A leucine on a surface loop marks this site on the target, a tautomerase family protein from Pseudomonadota, and the starting nanobody reaches it with all three CDRs. Every structure and every effect on binding here is computed, not measured.

Target: MPFIHIKSLPFTKSSDVAAVLEGLSRDFAKQTGIELKHIHATWEFLRPGHYAVAGKTRRRQPKTSHPLLVDLLSPDLNGAESIEIMLSCLASSLARRTGISRKNIFINHRQARSGMVFDAGTVEHW

Starting nanobody: QVQLVESGGGLVQAGGSLRLSCAASGATLTTGIMTWFRQAPGKEREFVAAVRLSDGYTTYLPSVKGRFTISRDNAKNTVYLQMSSLKPEDTAVYYCGGMGPIVASLRDGVKYWGQGTQVTVSS

Computed backbone of the complex, before any changes:
Amino acid sequence: MPFIHIKSLPFTKSSDVAAVLEGLSRDFAKQTGIELKHIHATWEFLRPGHYAVAGKTRRRQPKTSHPLLVDLLSPDLNGAESIEIMLSCLASSLARRTGISRKNIFINHRQARSGMVFDAGTVEHW
Amino acid sequence: QVQLVESGGGLVQAGGSLRLSCAASGATLTTGIMTWFRQAPGKEREFVAAVRLSDGYTTYLPSVKGRFTISRDNAKNTVYLQMSSLKPEDTAVYYCGGMGPIVASLRDGVKYWGQGTQVTVSS
Repeated sequence: MPFIHIKSLPFTKSSDVAAVLEGLSRDFAKQTGIELKHIHATWEFLRPGHYAVAGKTRRRQPKTSHPLLVDLLSPDLNGAESIEIMLSCLASSLARRTGISRKNIFINHRQARSGMVFDAGTVEHW
Repeated sequence: QVQLVESGGGLVQAGGSLRLSCAASGATLTTGIMTWFRQAPGKEREFVAAVRLSDGYTTYLPSVKGRFTISRDNAKNTVYLQMSSLKPEDTAVYYCGGMGPIVASLRDGVKYWGQGTQVTVSS
């Protein structure tokens, strides 16, 4: 952990999602002190029209509506201050690297509980 | 540079008690997470207990919960592991570890390890 999953509509301009994920991972590592090897980030493009906000669909990712949908999973040992740092880092990095406003990024943080994660061949306890 | 030194290990009979200490030097630990791990012969190092320094939140390996208590003394820059109702299966080298306030993984996320202290529980 952390695991970061991003969903968006296709971008209007050419986008290098690989470069965004690589840069986001480095930004996250630098800001949080988490080693880069622990950071997992994925991007899923929704099909054109497969994202409604207020009953409206779009074919391409707008700058100011249909926010980027981000899931963040981290251990339940992170306190409120740590969670705030992680959320702010993701929002700022994504905004800078995509050109999407910070106000148009939605991040849902979920906590992984001890004994509920299988990783590197074992059930993790903490 | 942060250095961690464990003490308080030894030989004890089953049902007995020990208190381990982990003294930190080179920095005052006010944030982050302090941990205890243990390693029995031929086994992987396993998590035992952790305390979050910012608010005192604690967590324990299920098999030691209710028997072990992790605590800290900020004035002494020291973390303790009070072990009670000791069993032969608690025999291991116990390691103190320190990690930053933002947690990714407990196994690979420990930034500083102590040298370890041996605990032997005789049947």

Numbering runs sequentially along each chain. The leucine is target L77, surrounded by binder I33, R52, Y57, V103 and L106. Binder I102 lies against a largely nonpolar patch of target T32, I34, S82, I85 and M86, while the nanobody's framework meets target H125 and W126.

The first step is T59V/P101I, for which we'd expect weaker binding than the starting design's. In CDR2, valine still touches target W126 and adds L77, but lacks the hydroxyl for threonine's hydrogen bond to the W126 backbone. In CDR3, residue 101 keeps its backbone bond to target S82. The lost bond is a plausible cause, though the mutations are not separated. Neither is kept.

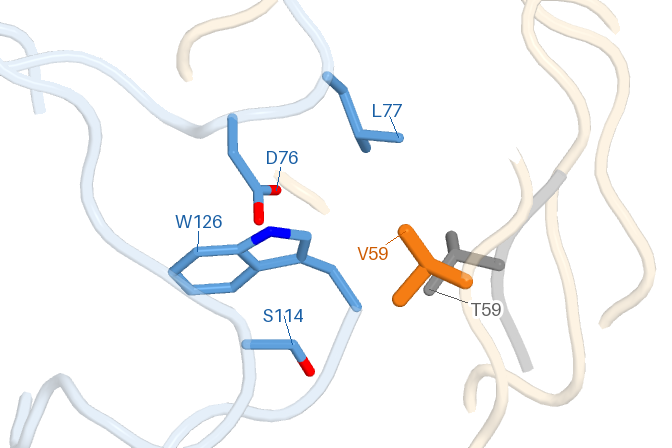
T59V near target D76, L77 and W126, with the old side chain gray, the new one orange and target residues blue. The close-ups each come from a single predicted structure, whose polar contacts are dashed; the text follows the consensus of the predictions, so the two can differ.

For I102F, in CDR3, the model expects binding to rise. Phenylalanine meets the same target residues as isoleucine, T32, I34, S82, I85 and M86, and its broad ring probably covers them more fully. Binder R52 also gains hydrogen bonds to the backbone of target D76 and N78. This becomes the best design so far.

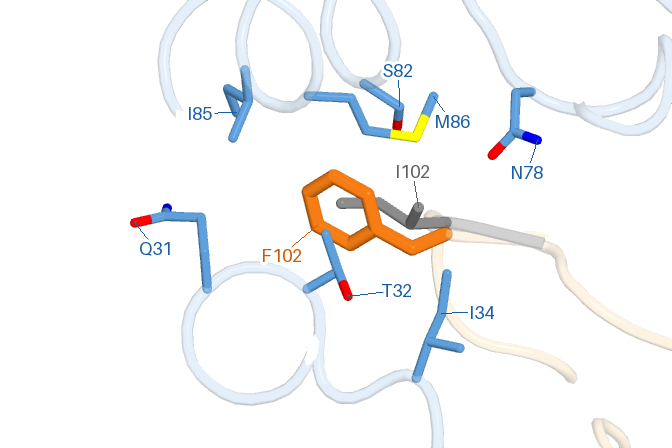
I102F among target T32, I34, S82, I85 and M86.

The next mutation, M99A in CDR3, is predicted to stabilize binding. Neither side chain makes lasting contact with the target, so direct contacts do not explain the gain. Elsewhere, binder Y57 and D108 gain hydrogen bonds to target D76 and H38 respectively, while binder T59 loses its packing; perhaps the loops settle differently. M99A is carried forward.

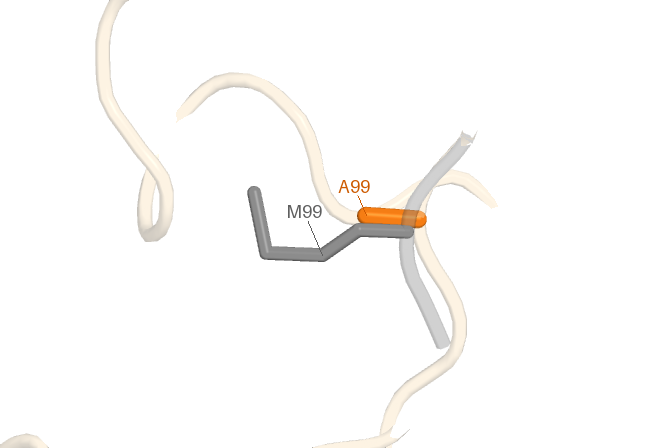
M99A, with no target residue near enough to draw.

Versus the best design so far, T59N/S105D is predicted to bind better. Asparagine preserves the bond to the target W126 backbone, rests against that residue and adds a hydrogen bond to target D76. In CDR3, aspartate lies against target H38, which serine only grazed. Either mutation could be responsible, and both stay.

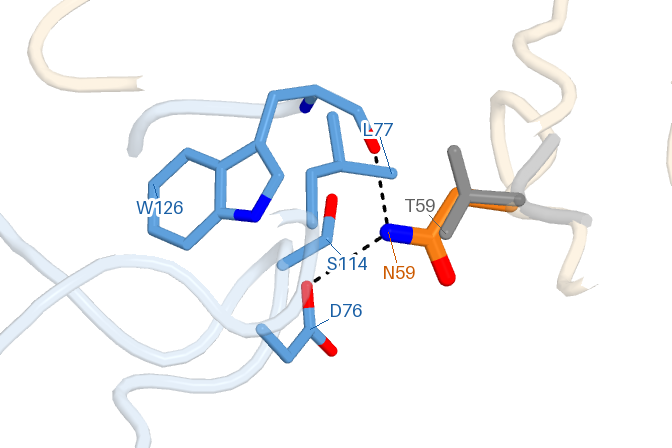
T59N beside target D76, L77 and W126.

For the A50L variant, we'd expect weaker binding than that of the best design so far. This CDR2 position touches target L77 either way, but with leucine, binder R52 loses its hold on target N78 and binder Y57 its packing against target D76. The added bulk may displace its neighbours. Alanine stays.

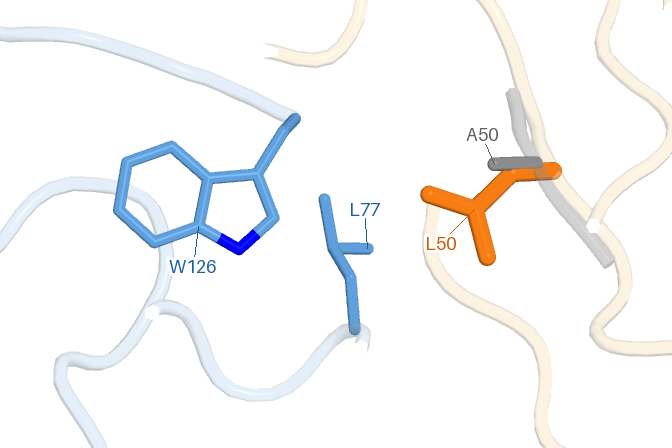
A50L next to target L77 and W126.

For N59G, the model expects binding to fall. Glycine gives up asparagine's hydrogen bonds to target D76 and W126, and binder I33 and A50 lose touch with target L77. Made alone, this mutation suggests that the amide is useful for linking the target's loop to its C-terminus. N59 is retained.

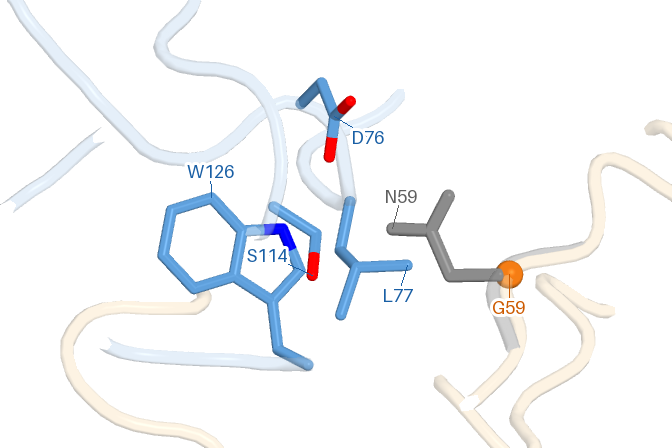
N59G with target D76, L77 and W126.

The computed verdict on Y57L/F102V is strongly destabilizing for binding. In CDR2, tyrosine hydrogen-bonds to target D76 and leans on D76 and L77, whereas leucine only brushes L77. Valine at 102 no longer reaches target I85. Both mutations trade a ring for a shorter side chain, and either could account for the loss. The pair is dropped.

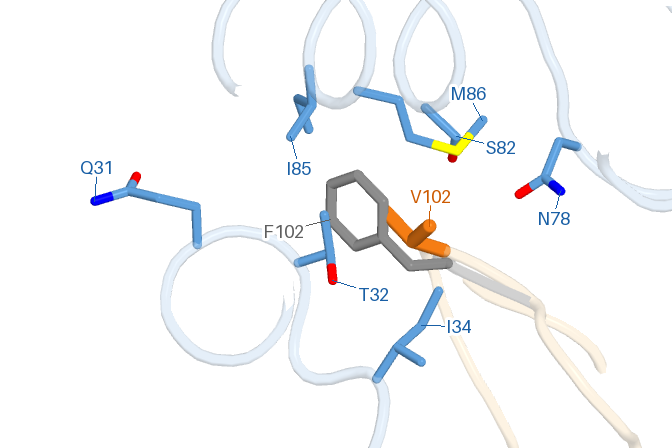
F102V facing target T32, I34, S82, I85 and M86.

Against the best design so far, A104W/D108Q binds worse in the model. Both sit in CDR3. Tryptophan touches target I34 and H38, just as alanine does. Glutamine forfeits aspartate's salt bridge to target K37 and hydrogen bond to H38, which may outweigh relief from the like charge of target E35. Tryptophan's bulk could also contribute, and neither is kept.

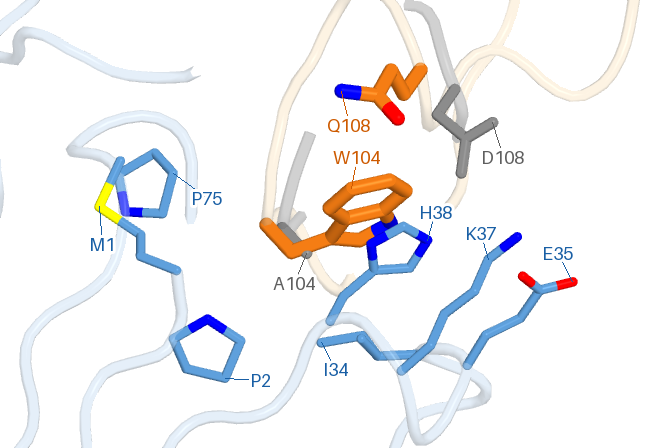
A104W/D108Q near target I34, E35, K37 and H38.

For the R52G/N59K variant, we'd expect far weaker binding than that of the best design so far. In CDR2, glycine removes arginine's hydrogen bonds to the backbone of target D76, L77 and N78. Lysine forms a salt bridge with target D76 but loses asparagine's link to W126. The new charge pair apparently cannot replace that network, and the variant is set aside.

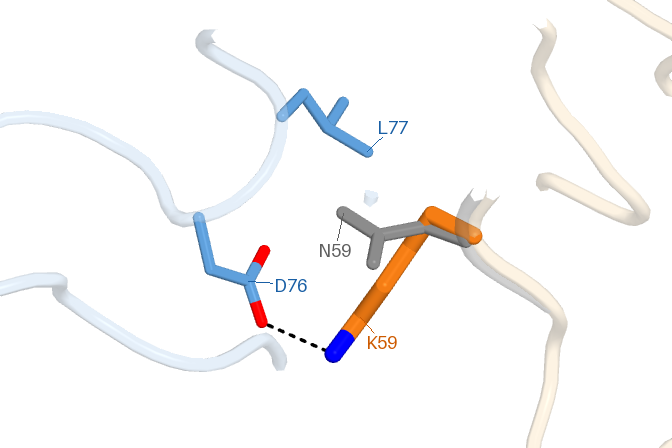
N59K by target D76 and L77, with the old binder laid onto the new pose.

For I33W, in CDR1, the model expects binding to fall sharply. Tryptophan keeps contact with target L77 and even hydrogen-bonds to its backbone. However, binder F47, A50 and R52 lose contacts with target H125, L77 and D76 respectively, suggesting that the ring's shape disturbs the surrounding fit. Isoleucine stays.

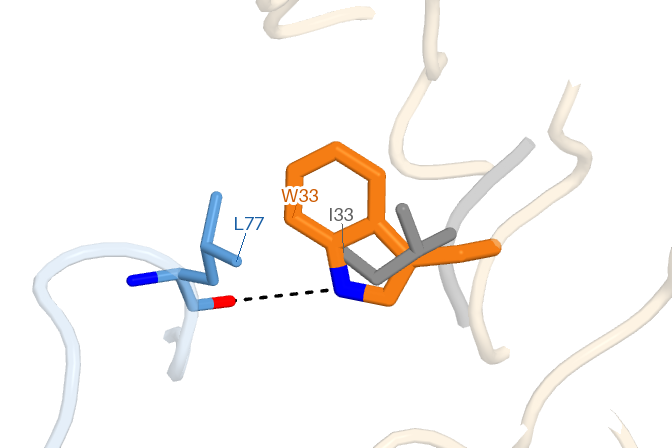
I33W against target L77.

The next step, Y57K/D105G, is predicted to destabilize binding. Lysine exchanges tyrosine's hydrogen bond to target D76 for a salt bridge but leaves L77. Glycine loses aspartate's contact with target H38 and only skims P75. An exposed salt bridge may be poor compensation for the lost packing, though each mutation's share is unknown. Both are discarded.

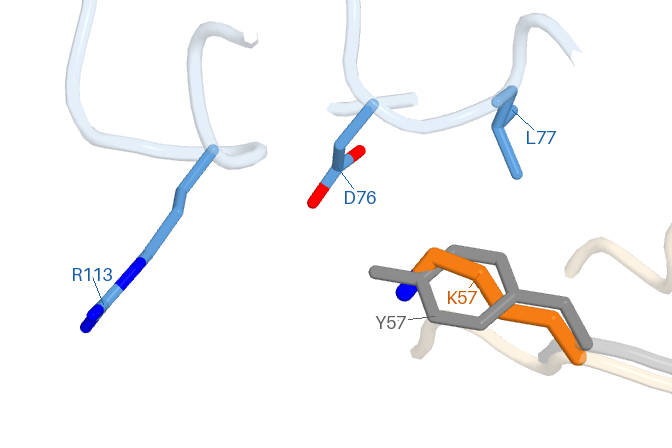
Y57K near target D76, L77 and R113.

Versus the best design so far, I33L is predicted to bind far worse. Leucine touches target L77 as isoleucine does, and only binder A50's contact with L77 disappears, which hardly explains so large a drop. Together with I33W, it suggests that isoleucine's particular branched shape matters, and I33 remains.

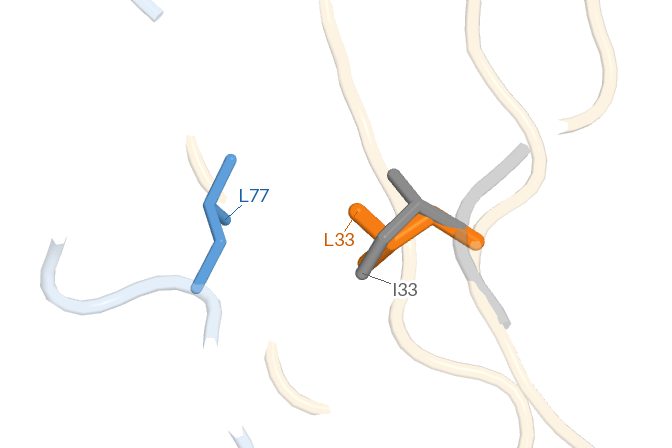
I33L beside target L77.

For the F102Y/L106R variant, we'd expect much weaker binding than that of the best design so far. Tyrosine brings a hydroxyl to the largely nonpolar patch and loses target I85. Further along CDR3, arginine abandons leucine's partners, target L77 and W126, for H38, A120, E124 and a salt bridge with D119. Added polarity may be costly at either position, and neither mutation is adopted.

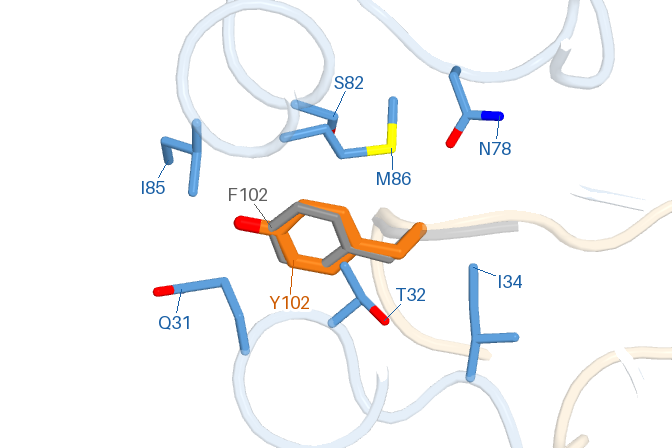
F102Y among target T32, I34, S82, I85 and M86.

For V103Y, in CDR3, the model expects binding to drop steeply. Tyrosine keeps valine's contacts with target P75 and L77 and its backbone bond to N78, and also reaches W126. Yet binder L106 loses target L77, and binder D108 no longer nestles against target H38, so the ring probably crowds the loop. Valine stays.

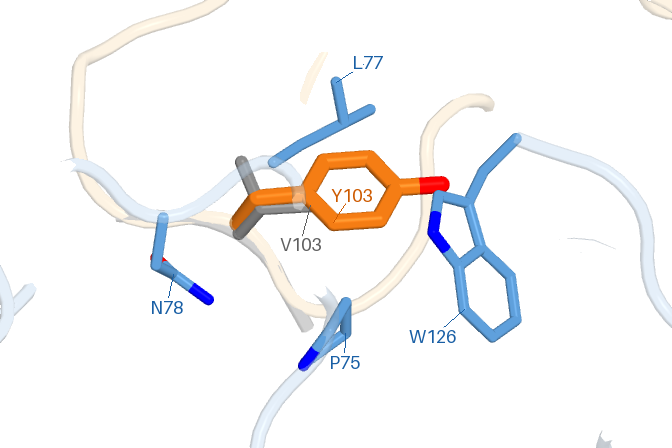
V103Y with target P75, L77, N78 and W126.

The computed verdict on R52M is strongly destabilizing for binding. Methionine retains only a contact with target N78 and cannot supply arginine's hydrogen bonds to the backbone of target D76, L77 and N78. Binder Y57 also loses its bond to target D76. This points to the guanidinium group as an anchor, consistent with R52G/N59K, and arginine is kept.

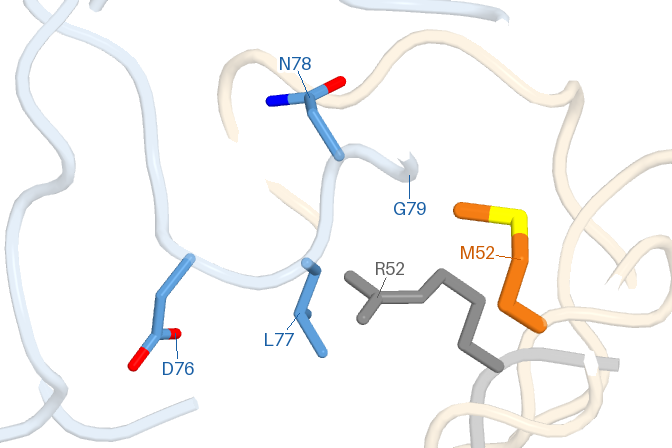
R52M along target D76, L77, N78 and G79.

The best design overall carries T59N/M99A/I102F/S105D. It is predicted to bind far better than the start, and its interface is modelled with confidence.

Final nanobody: QVQLVESGGGLVQAGGSLRLSCAASGATLTTGIMTWFRQAPGKEREFVAAVRLSDGYTNYLPSVKGRFTISRDNAKNTVYLQMSSLKPEDTAVYYCGGAGPFVADLRDGVKYWGQGTQVTVSS

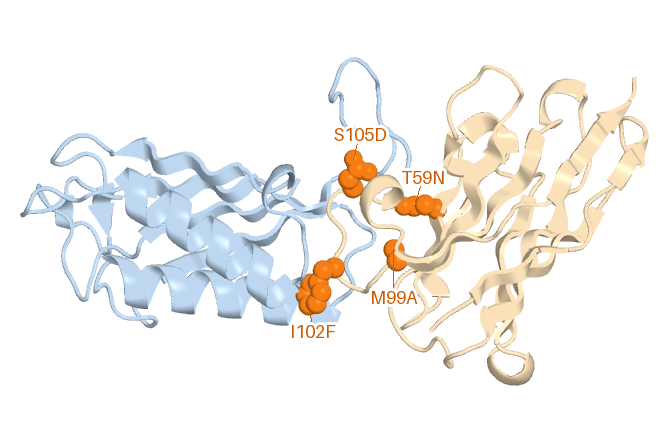
The final complex, with the target pale blue, the binder pale orange and the side chains of T59N/M99A/I102F/S105D as orange spheres.

The predictions favor a close-fitting aliphatic collar around target L77, made of binder I33, A50, V103 and L106. Along the same target loop they favor hydrogen-bonding side chains: arginine at binder 52 for the backbone, tyrosine at 57 for target D76, and asparagine at 59 to bridge target D76 and W126. Phenylalanine suits binder 102, facing target I34, I85 and M86, and alanine is preferred to methionine at binder 99. Aspartates at binder 105 and 108 appear to suit the region of target K37 and H38, though that evidence comes only from paired mutations.

The predictions disfavor enlarging or reshaping the collar and stripping away those hydrogen bonds. Variants that trade existing contacts for a new salt bridge also fare worse in the model, so a gained contact should be weighed against what the residue and its neighbours give up.